# Substitutions in a minibinder against a universal stress protein

An arginine ends the target chain and marks one edge of the binding site on this universal stress protein from Pseudomonadota. A hydrophobic strand leads up to it, and a helix lies alongside.

Target sequence: MLKHILLATDGSTASDHAAALAVDLARSMGAKLTSLYAVDPYPYLAVGEMSTEGVQYYMAAAQQEAAAAHAKVQALCNQGSTVVLQTIVVEDRAVSKAIVENAHSEGADMIVIGSHGRTGIAKLMLGSITTKVLAESTLPVLVAR

Starting 76-residue minibinder: MSEEEEKKIRVRVEFDFDGLTFEFKGFSLESLDTIARWLVDRYARSKSEEEREEIREALEKVDEAKEEIIRRRRRR

The predicted pose of the binder on its target:
Amino acid sequence: MLKHILLATDGSTASDHAAALAVDLARSMGAKLTSLYAVDPYPYLAVGEMSTEGVQYYMAAAQQEAAAAHAKVQALCNQGSTVVLQTIVVEDRAVSKAIVENAHSEGADMIVIGSHGRTGIAKLMLGSITTKVLAESTLPVLVAR
Amino acid sequence: MSEEEEKKIRVRVEFDFDGLTFEFKGFSLESLDTIARWLVDRYARSKSEEEREEIREALEKVDEAKEEIIRRRRRR
Repeated sequence: MLKHILLATDGSTASDHAAALAVDLARSMGAKLTSLYAVDPYPYLAVGEMSTEGVQYYMAAAQQEAAAAHAKVQALCNQGSTVVLQTIVVEDRAVSKAIVENAHSEGADMIVIGSHGRTGIAKLMLGSITTKVLAESTLPVLVAR
Repeated sequence: MSEEEEKKIRVRVEFDFDGLTFEFKGFSLESLDTIARWLVDRYARSKSEEEREEIREALEKVDEAKEEIIRRRRRR
């Protein structure tokens, strides 16, 4: 029986579709939902020094994006029958591993994820994070397009 | 047949109402039953015959996925 869904979101349009799907599924089944926003703190700066101010700005922007993404999910959860929502933000260089590990540690029995993230524009191609989650997960994974 | 082997089965279901397409991986018979119940609930809430027809097609795909799992169990 489905009791707990983990949604991986990045606030993109593709992620919004996944969020709507995850919330609808959770509502229909009486399951609770954990919305996870994963941040890679060092995405493109491994080859040079990054100033303290640059890191602080990057992480502040990521926190604002996470808050906005989670607010959209919360709004969906509050429509109709309320879905119990927990939100988390994780910082990890290995975003796909963080998604899978948190799904297990939170006791989720299913992962919902979008087919691609903010940088993906091809409808028929999975983003690199989604591909890795599909490969690494032992839980059922639902990919929304 | 082990539960782990069932979780390796990758099932693709294309469910295209409202322009969404789904891909399922790692689903057991229990997980597919959960999806089917969800689709039945969406069918009951639908106000469009076109949407209801797409949901019926998605349910057929879920049934096909369940049959594939059953076939793999029998080969072992």

The binder's second strand pairs with target residues V141 to R145, while its second helix meets the target helix around D24. All structures and effects are computed rather than measured, with each effect drawn from a comparison of modelled interfaces. Each step modifies the current lead, the best design so far.

## F22N and E57K

What happens with asparagine in the second strand and a charge reversal in the third helix?

Prediction: F22N with E57K is computed to be unfavorable. Binder F22 rests against target L21 and L142, while binder E57 has no steady contact. The variant cannot be placed reliably, but lost hydrophobic packing is a plausible cause.

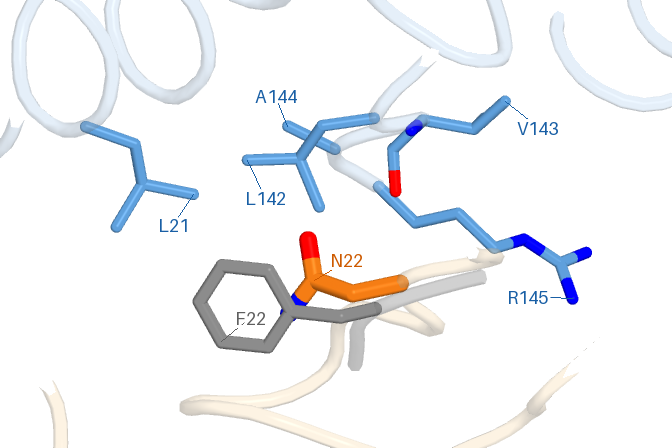
F22N near target L21 and L142 to R145, with the old side chain gray, the new one orange and target residues blue. Only one of the repeated predictions is pictured each time, with dashes for its possible hydrogen bonds; a bond that most other predictions lack is treated as absent in the text.

## F22Y and R45Y

How do two tyrosines fare?

Prediction: F22Y with R45Y is expected to reduce affinity sharply, leaving no dependable pose. One substitution adds a hydroxyl where the binder meets two leucines; the other removes a salt bridge to target D24. Either could be costly.

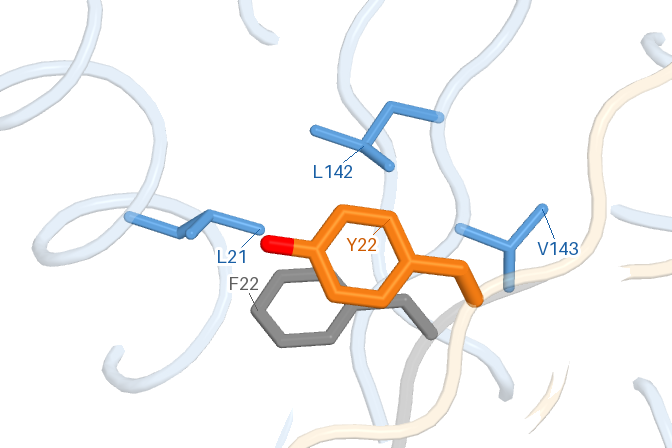
F22Y laid onto the earlier design's pose, with target L21, L142 and V143.

## E23S and F24Q

What do two neutral polar residues do mid-strand?

Prediction: E23S with F24Q leaves predicted binding about the same. Binder position 23 loses its salt bridge to target R145 and backbone hydrogen bond with V143, while position 24 shifts from target L142 to P140. The contacts do not explain this tolerance, and the pair is not kept.

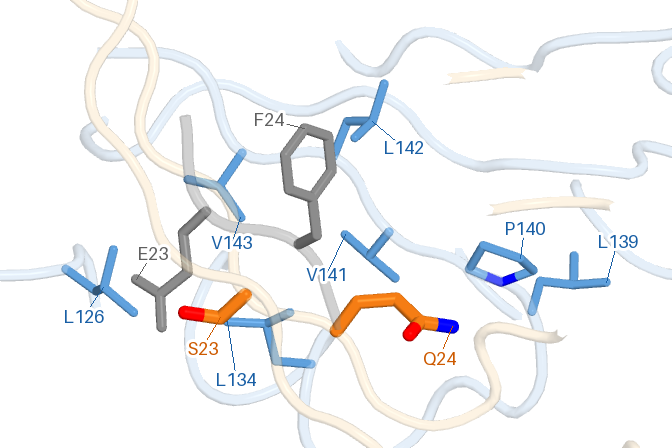
E23S and F24Q with target L134 and P140 to V143.

## T21A and R42Q

What if threonine becomes alanine and a helix arginine becomes glutamine?

Prediction: T21A with R42Q is predicted to destabilize the complex greatly. Binder T21 pairs with and lies against target R145, and binder R42 forms a salt bridge with target D24. Losing packing or charge may matter, though the new pose is uncertain.

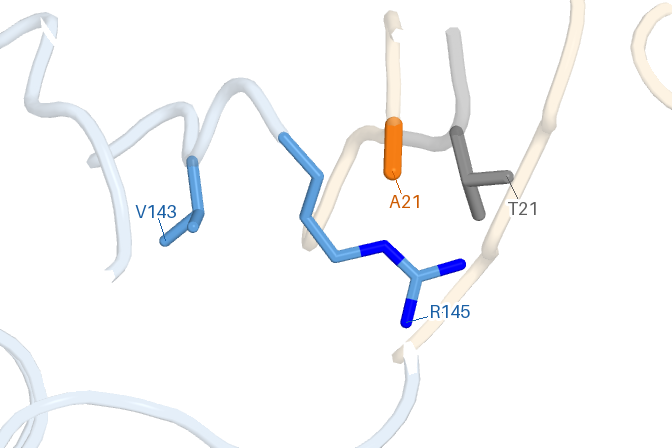
T21A with target V143 and R145.

## E23D and D41F

How does a shorter acid combine with a new aromatic ring?

Prediction: E23D with D41F is predicted to impair binding. Aspartate may reach target R145 less easily, and phenylalanine adds bulk where binder D41 only grazes target S28. Without a reliable pose, both explanations are tentative.

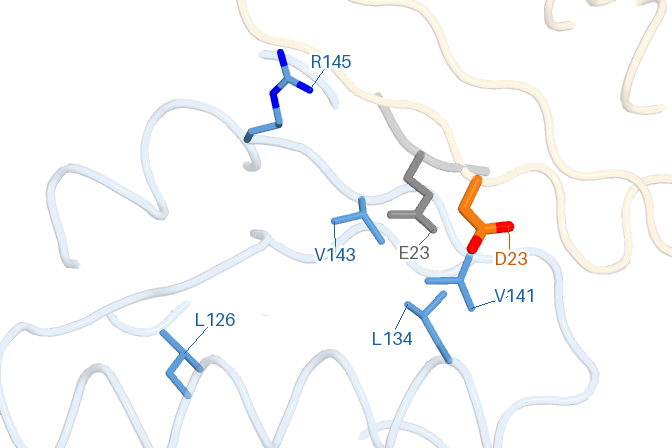
E23D with target V141, V143 and R145.

## F24V and K25F

What follows when phenylalanine moves one place along the strand?

Prediction: F24V with K25F is expected to enhance affinity. Binder V24 still meets target L142. Binder F25 retains the lysine's contact with target L134 and backbone bond with V141, and also reaches V143, suggesting that a ring covers this nonpolar patch better. The variant replaces the starting design as the current lead.

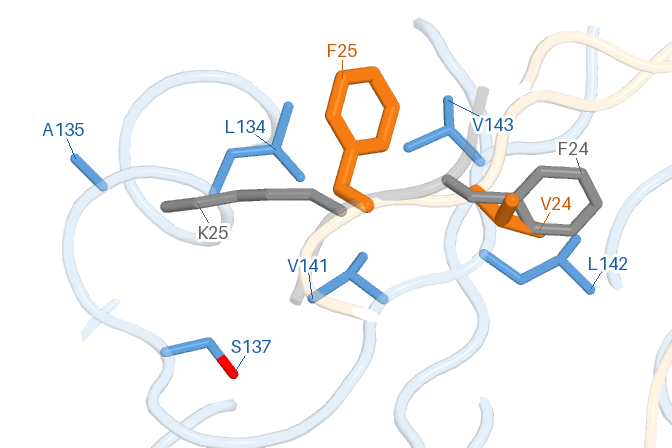
K25F and F24V with target L134 and V141 to V143.

## T21Y and E23Q

What do tyrosine and glutamine do beside the target's terminal arginine?

Prediction: T21Y with E23Q is computed to be roughly neutral. Both backbone bonds persist, the salt bridge to target R145 disappears, and binder L20 gains contact with target L21. These changes may offset each other. The current lead stands.

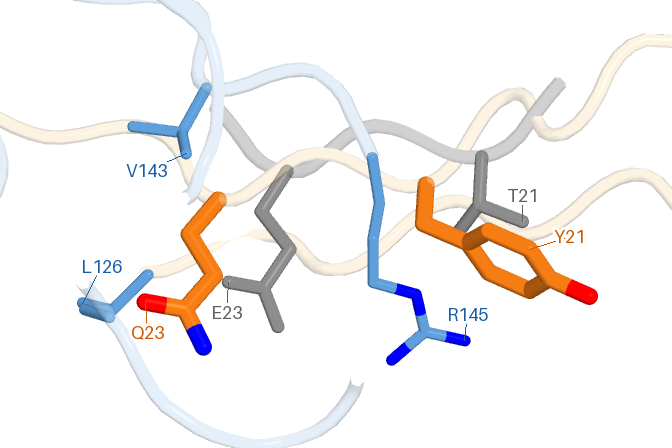
T21Y and E23Q with target L126, V143 and R145.

## T21R and S31G

What about arginine in the strand and glycine in the second helix?

Prediction: T21R with S31G is predicted to stabilize the complex. Binder R21 keeps threonine's contacts with target R145, while position 31 loses a faint contact with P140. Binder F27 gains target V141, and binder L20 leaves target H17. Neither substitution can be credited alone, and both carry forward.

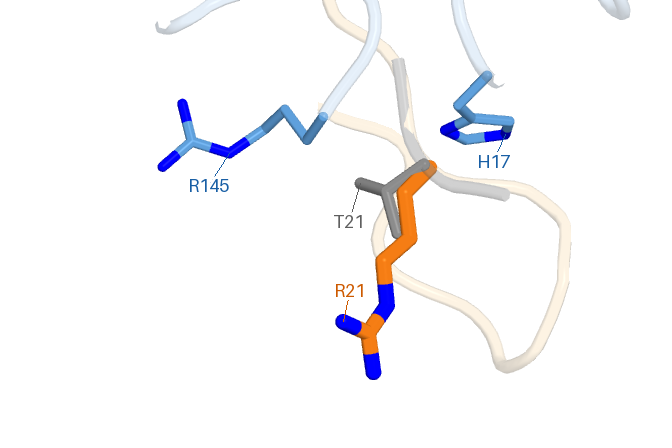
T21R with target H17 and R145.

## G19D

Does it matter if a loop glycine becomes aspartate?

Prediction: G19D is predicted to improve binding and joins the current lead. Glycine brushes target H17, whereas aspartate has no steady partner. Elsewhere, binder D41 settles against target S28. The benefit may be indirect, perhaps through a less flexible loop.

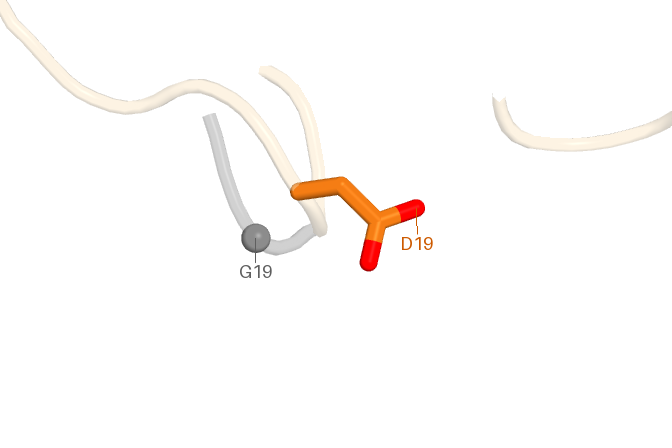
G19D, with no target residue close enough to draw.

## D18G and R21V

How does a loop glycine combine with a strand valine?

Prediction: D18G with R21V is computed to be unfavorable. Binder position 18 has no steady target contact either way. Binder V21 keeps the contacts with target R145 and removes a positive charge near target K123, so the contacts leave the decline unexplained.

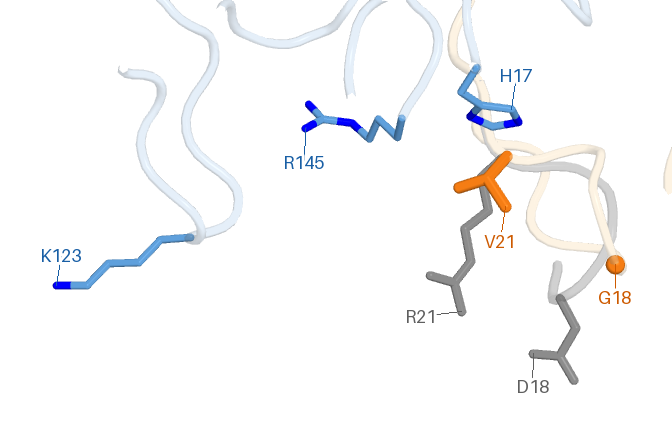
R21V and D18G with target H17, K123 and R145.

## L20F and R21V

What if that valine has a phenylalanine neighbor?

Prediction: For L20F with R21V, a large reduction in affinity is expected. Binder F20 gains contacts with target H17 and A20, and V21 still pairs with target R145, but binder D41 loses its packing against target S28. The ring may shift the binder, although its effect is not isolated.

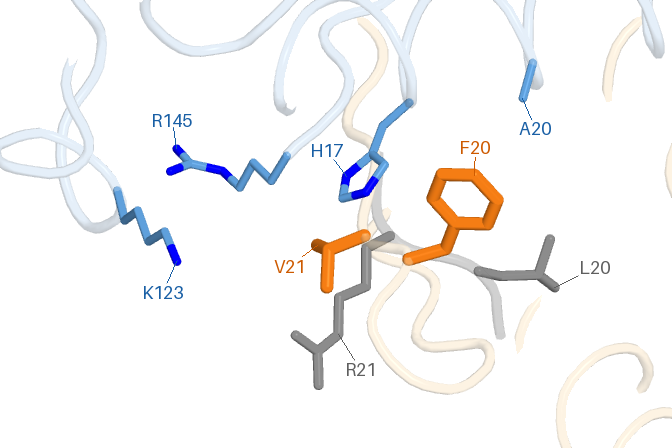
R21V and L20F with target H17, A20, K123 and R145.

## R21D and I35L

What comes of reversing a strand charge and swapping isoleucine for leucine?

Prediction: R21D with I35L is predicted to destabilize the complex. Aspartate might seem suited to target K123 and R145, yet it keeps the existing R145 contacts without adding a salt bridge. Binder position 35 loses a glancing contact with target L142, and D41 no longer rests on target S28; either loss could contribute.

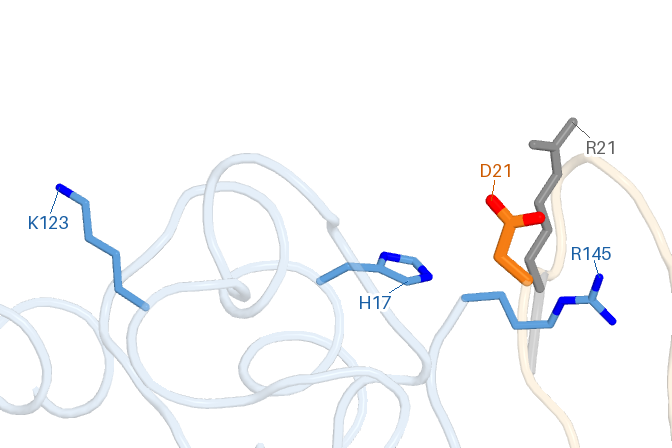
R21D with target H17, K123 and R145.

## F17A

What is the effect of removing a ring from the first strand?

Prediction: F17A is expected to reduce affinity. Neither side chain steadily touches the target. Binder R10 gains a hydrogen bond to the backbone of target L134, while packing against target S28 is lost. The ring may support the binder's own fold.

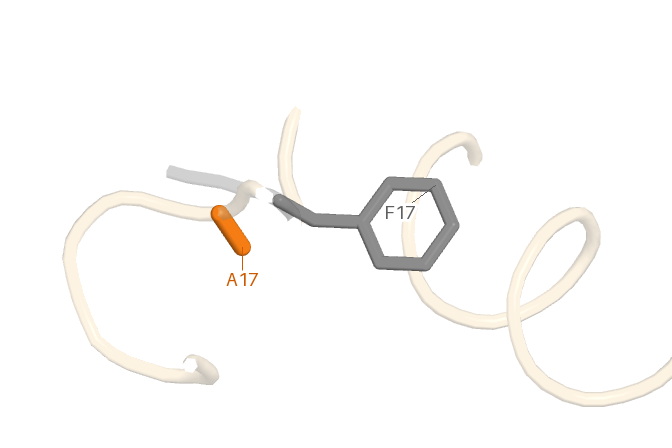
F17A, with no target residue near enough to show.

## R21E and R45M

What happens when two arginines become glutamate and methionine?

Prediction: Together, R21E and R45M are computed to be strongly unfavorable. Binder E21 preserves the contacts with target R145, but binder M45 cannot form the salt bridge to target D24, and packing against S28 also goes. The missing bridge is a plausible contributor.

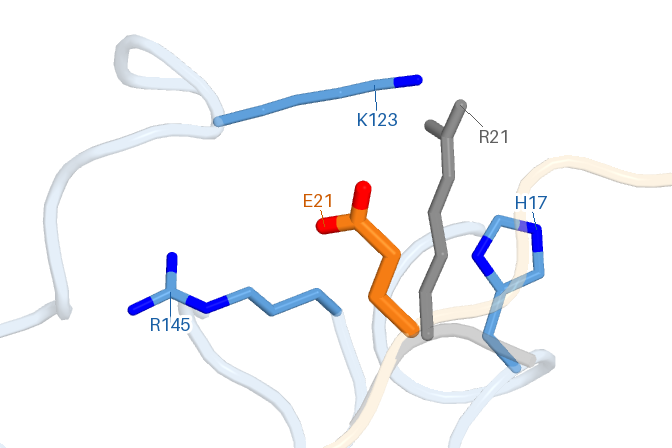
R21E with target H17, K123 and R145.

## F25L

How does leucine compare with phenylalanine here?

Prediction: F25L is predicted to impair binding severely. Leucine keeps the contact with target L134 and the backbone bond with V141 but misses V143. This single substitution suggests that the ring's reach matters beyond hydrophobicity alone.

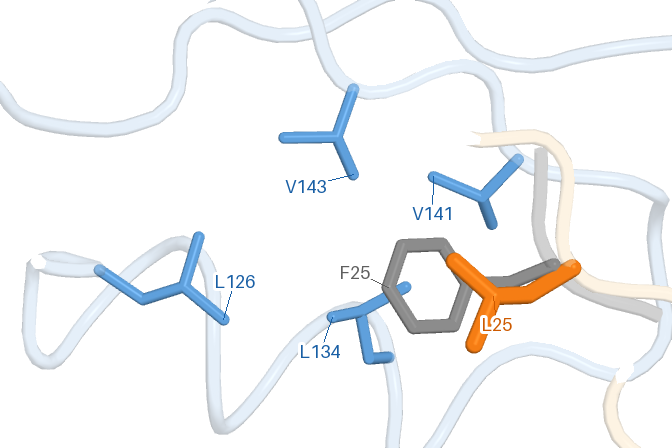
F25L with target L126, L134, V141 and V143.

## D16E

What does lengthening an acid in the first strand do?

Prediction: D16E is predicted to destabilize the complex markedly. Neither acid has a steady target partner, and although binder D41 loses its packing against target S28, the contacts do not explain so large an effect.

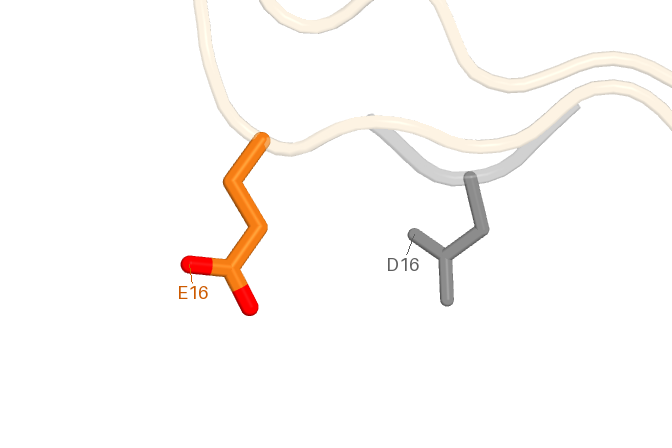
D16E with the old binder laid onto the new pose and no target residue close enough to draw.

## The resulting design and the target's preferences

The best design carries G19D, T21R, F24V, K25F and S31G. Its interface is modelled with confidence, and it is predicted to bind far better than the starting design.

Final sequence: MSEEEEKKIRVRVEFDFDDLRFEVFGFSLEGLDTIARWLVDRYARSKSEEEREEIREALEKVDEAKEEIIRRRRRR

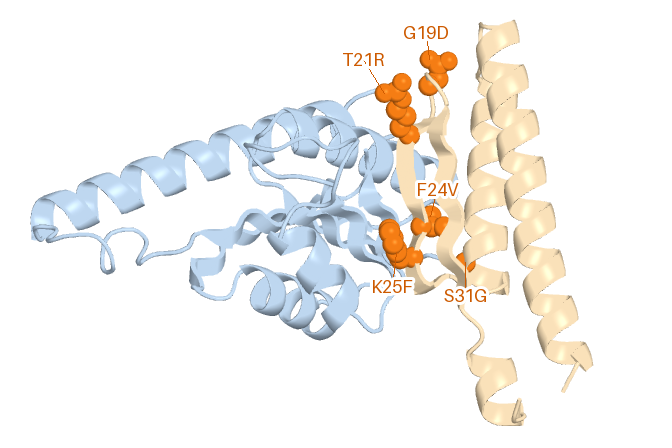
The whole final complex, with the target pale blue, the binder pale orange and side chains that differ from the start as orange spheres.

The predictions favor a binder strand whose positions 21, 23 and 25 make backbone bonds with target R145, V143 and V141. Nonpolar side chains cover the surrounding surface: binder F22 on target L21 and L142, V24 on L142, F25 across L134 and V143, and F27 on M110, P140 and V141. Arginine is retained at binder position 21 despite nearby target K123, though that position is never varied alone.

On the binder helix, the favored design places T34 and R37 against target M29, W38 against target L21 and L25, and D41 at target S28. Binder R42 and R45 both supply positive charge to target D24.

The predictions argue against leucine at binder position 25 and, from paired substitutions only, against polar groups at 22, phenylalanine at 20 and the loss of either arginine facing target D24. Away from direct contact, they prefer binder D16, F17 and D19, so such positions should not be assumed free to change.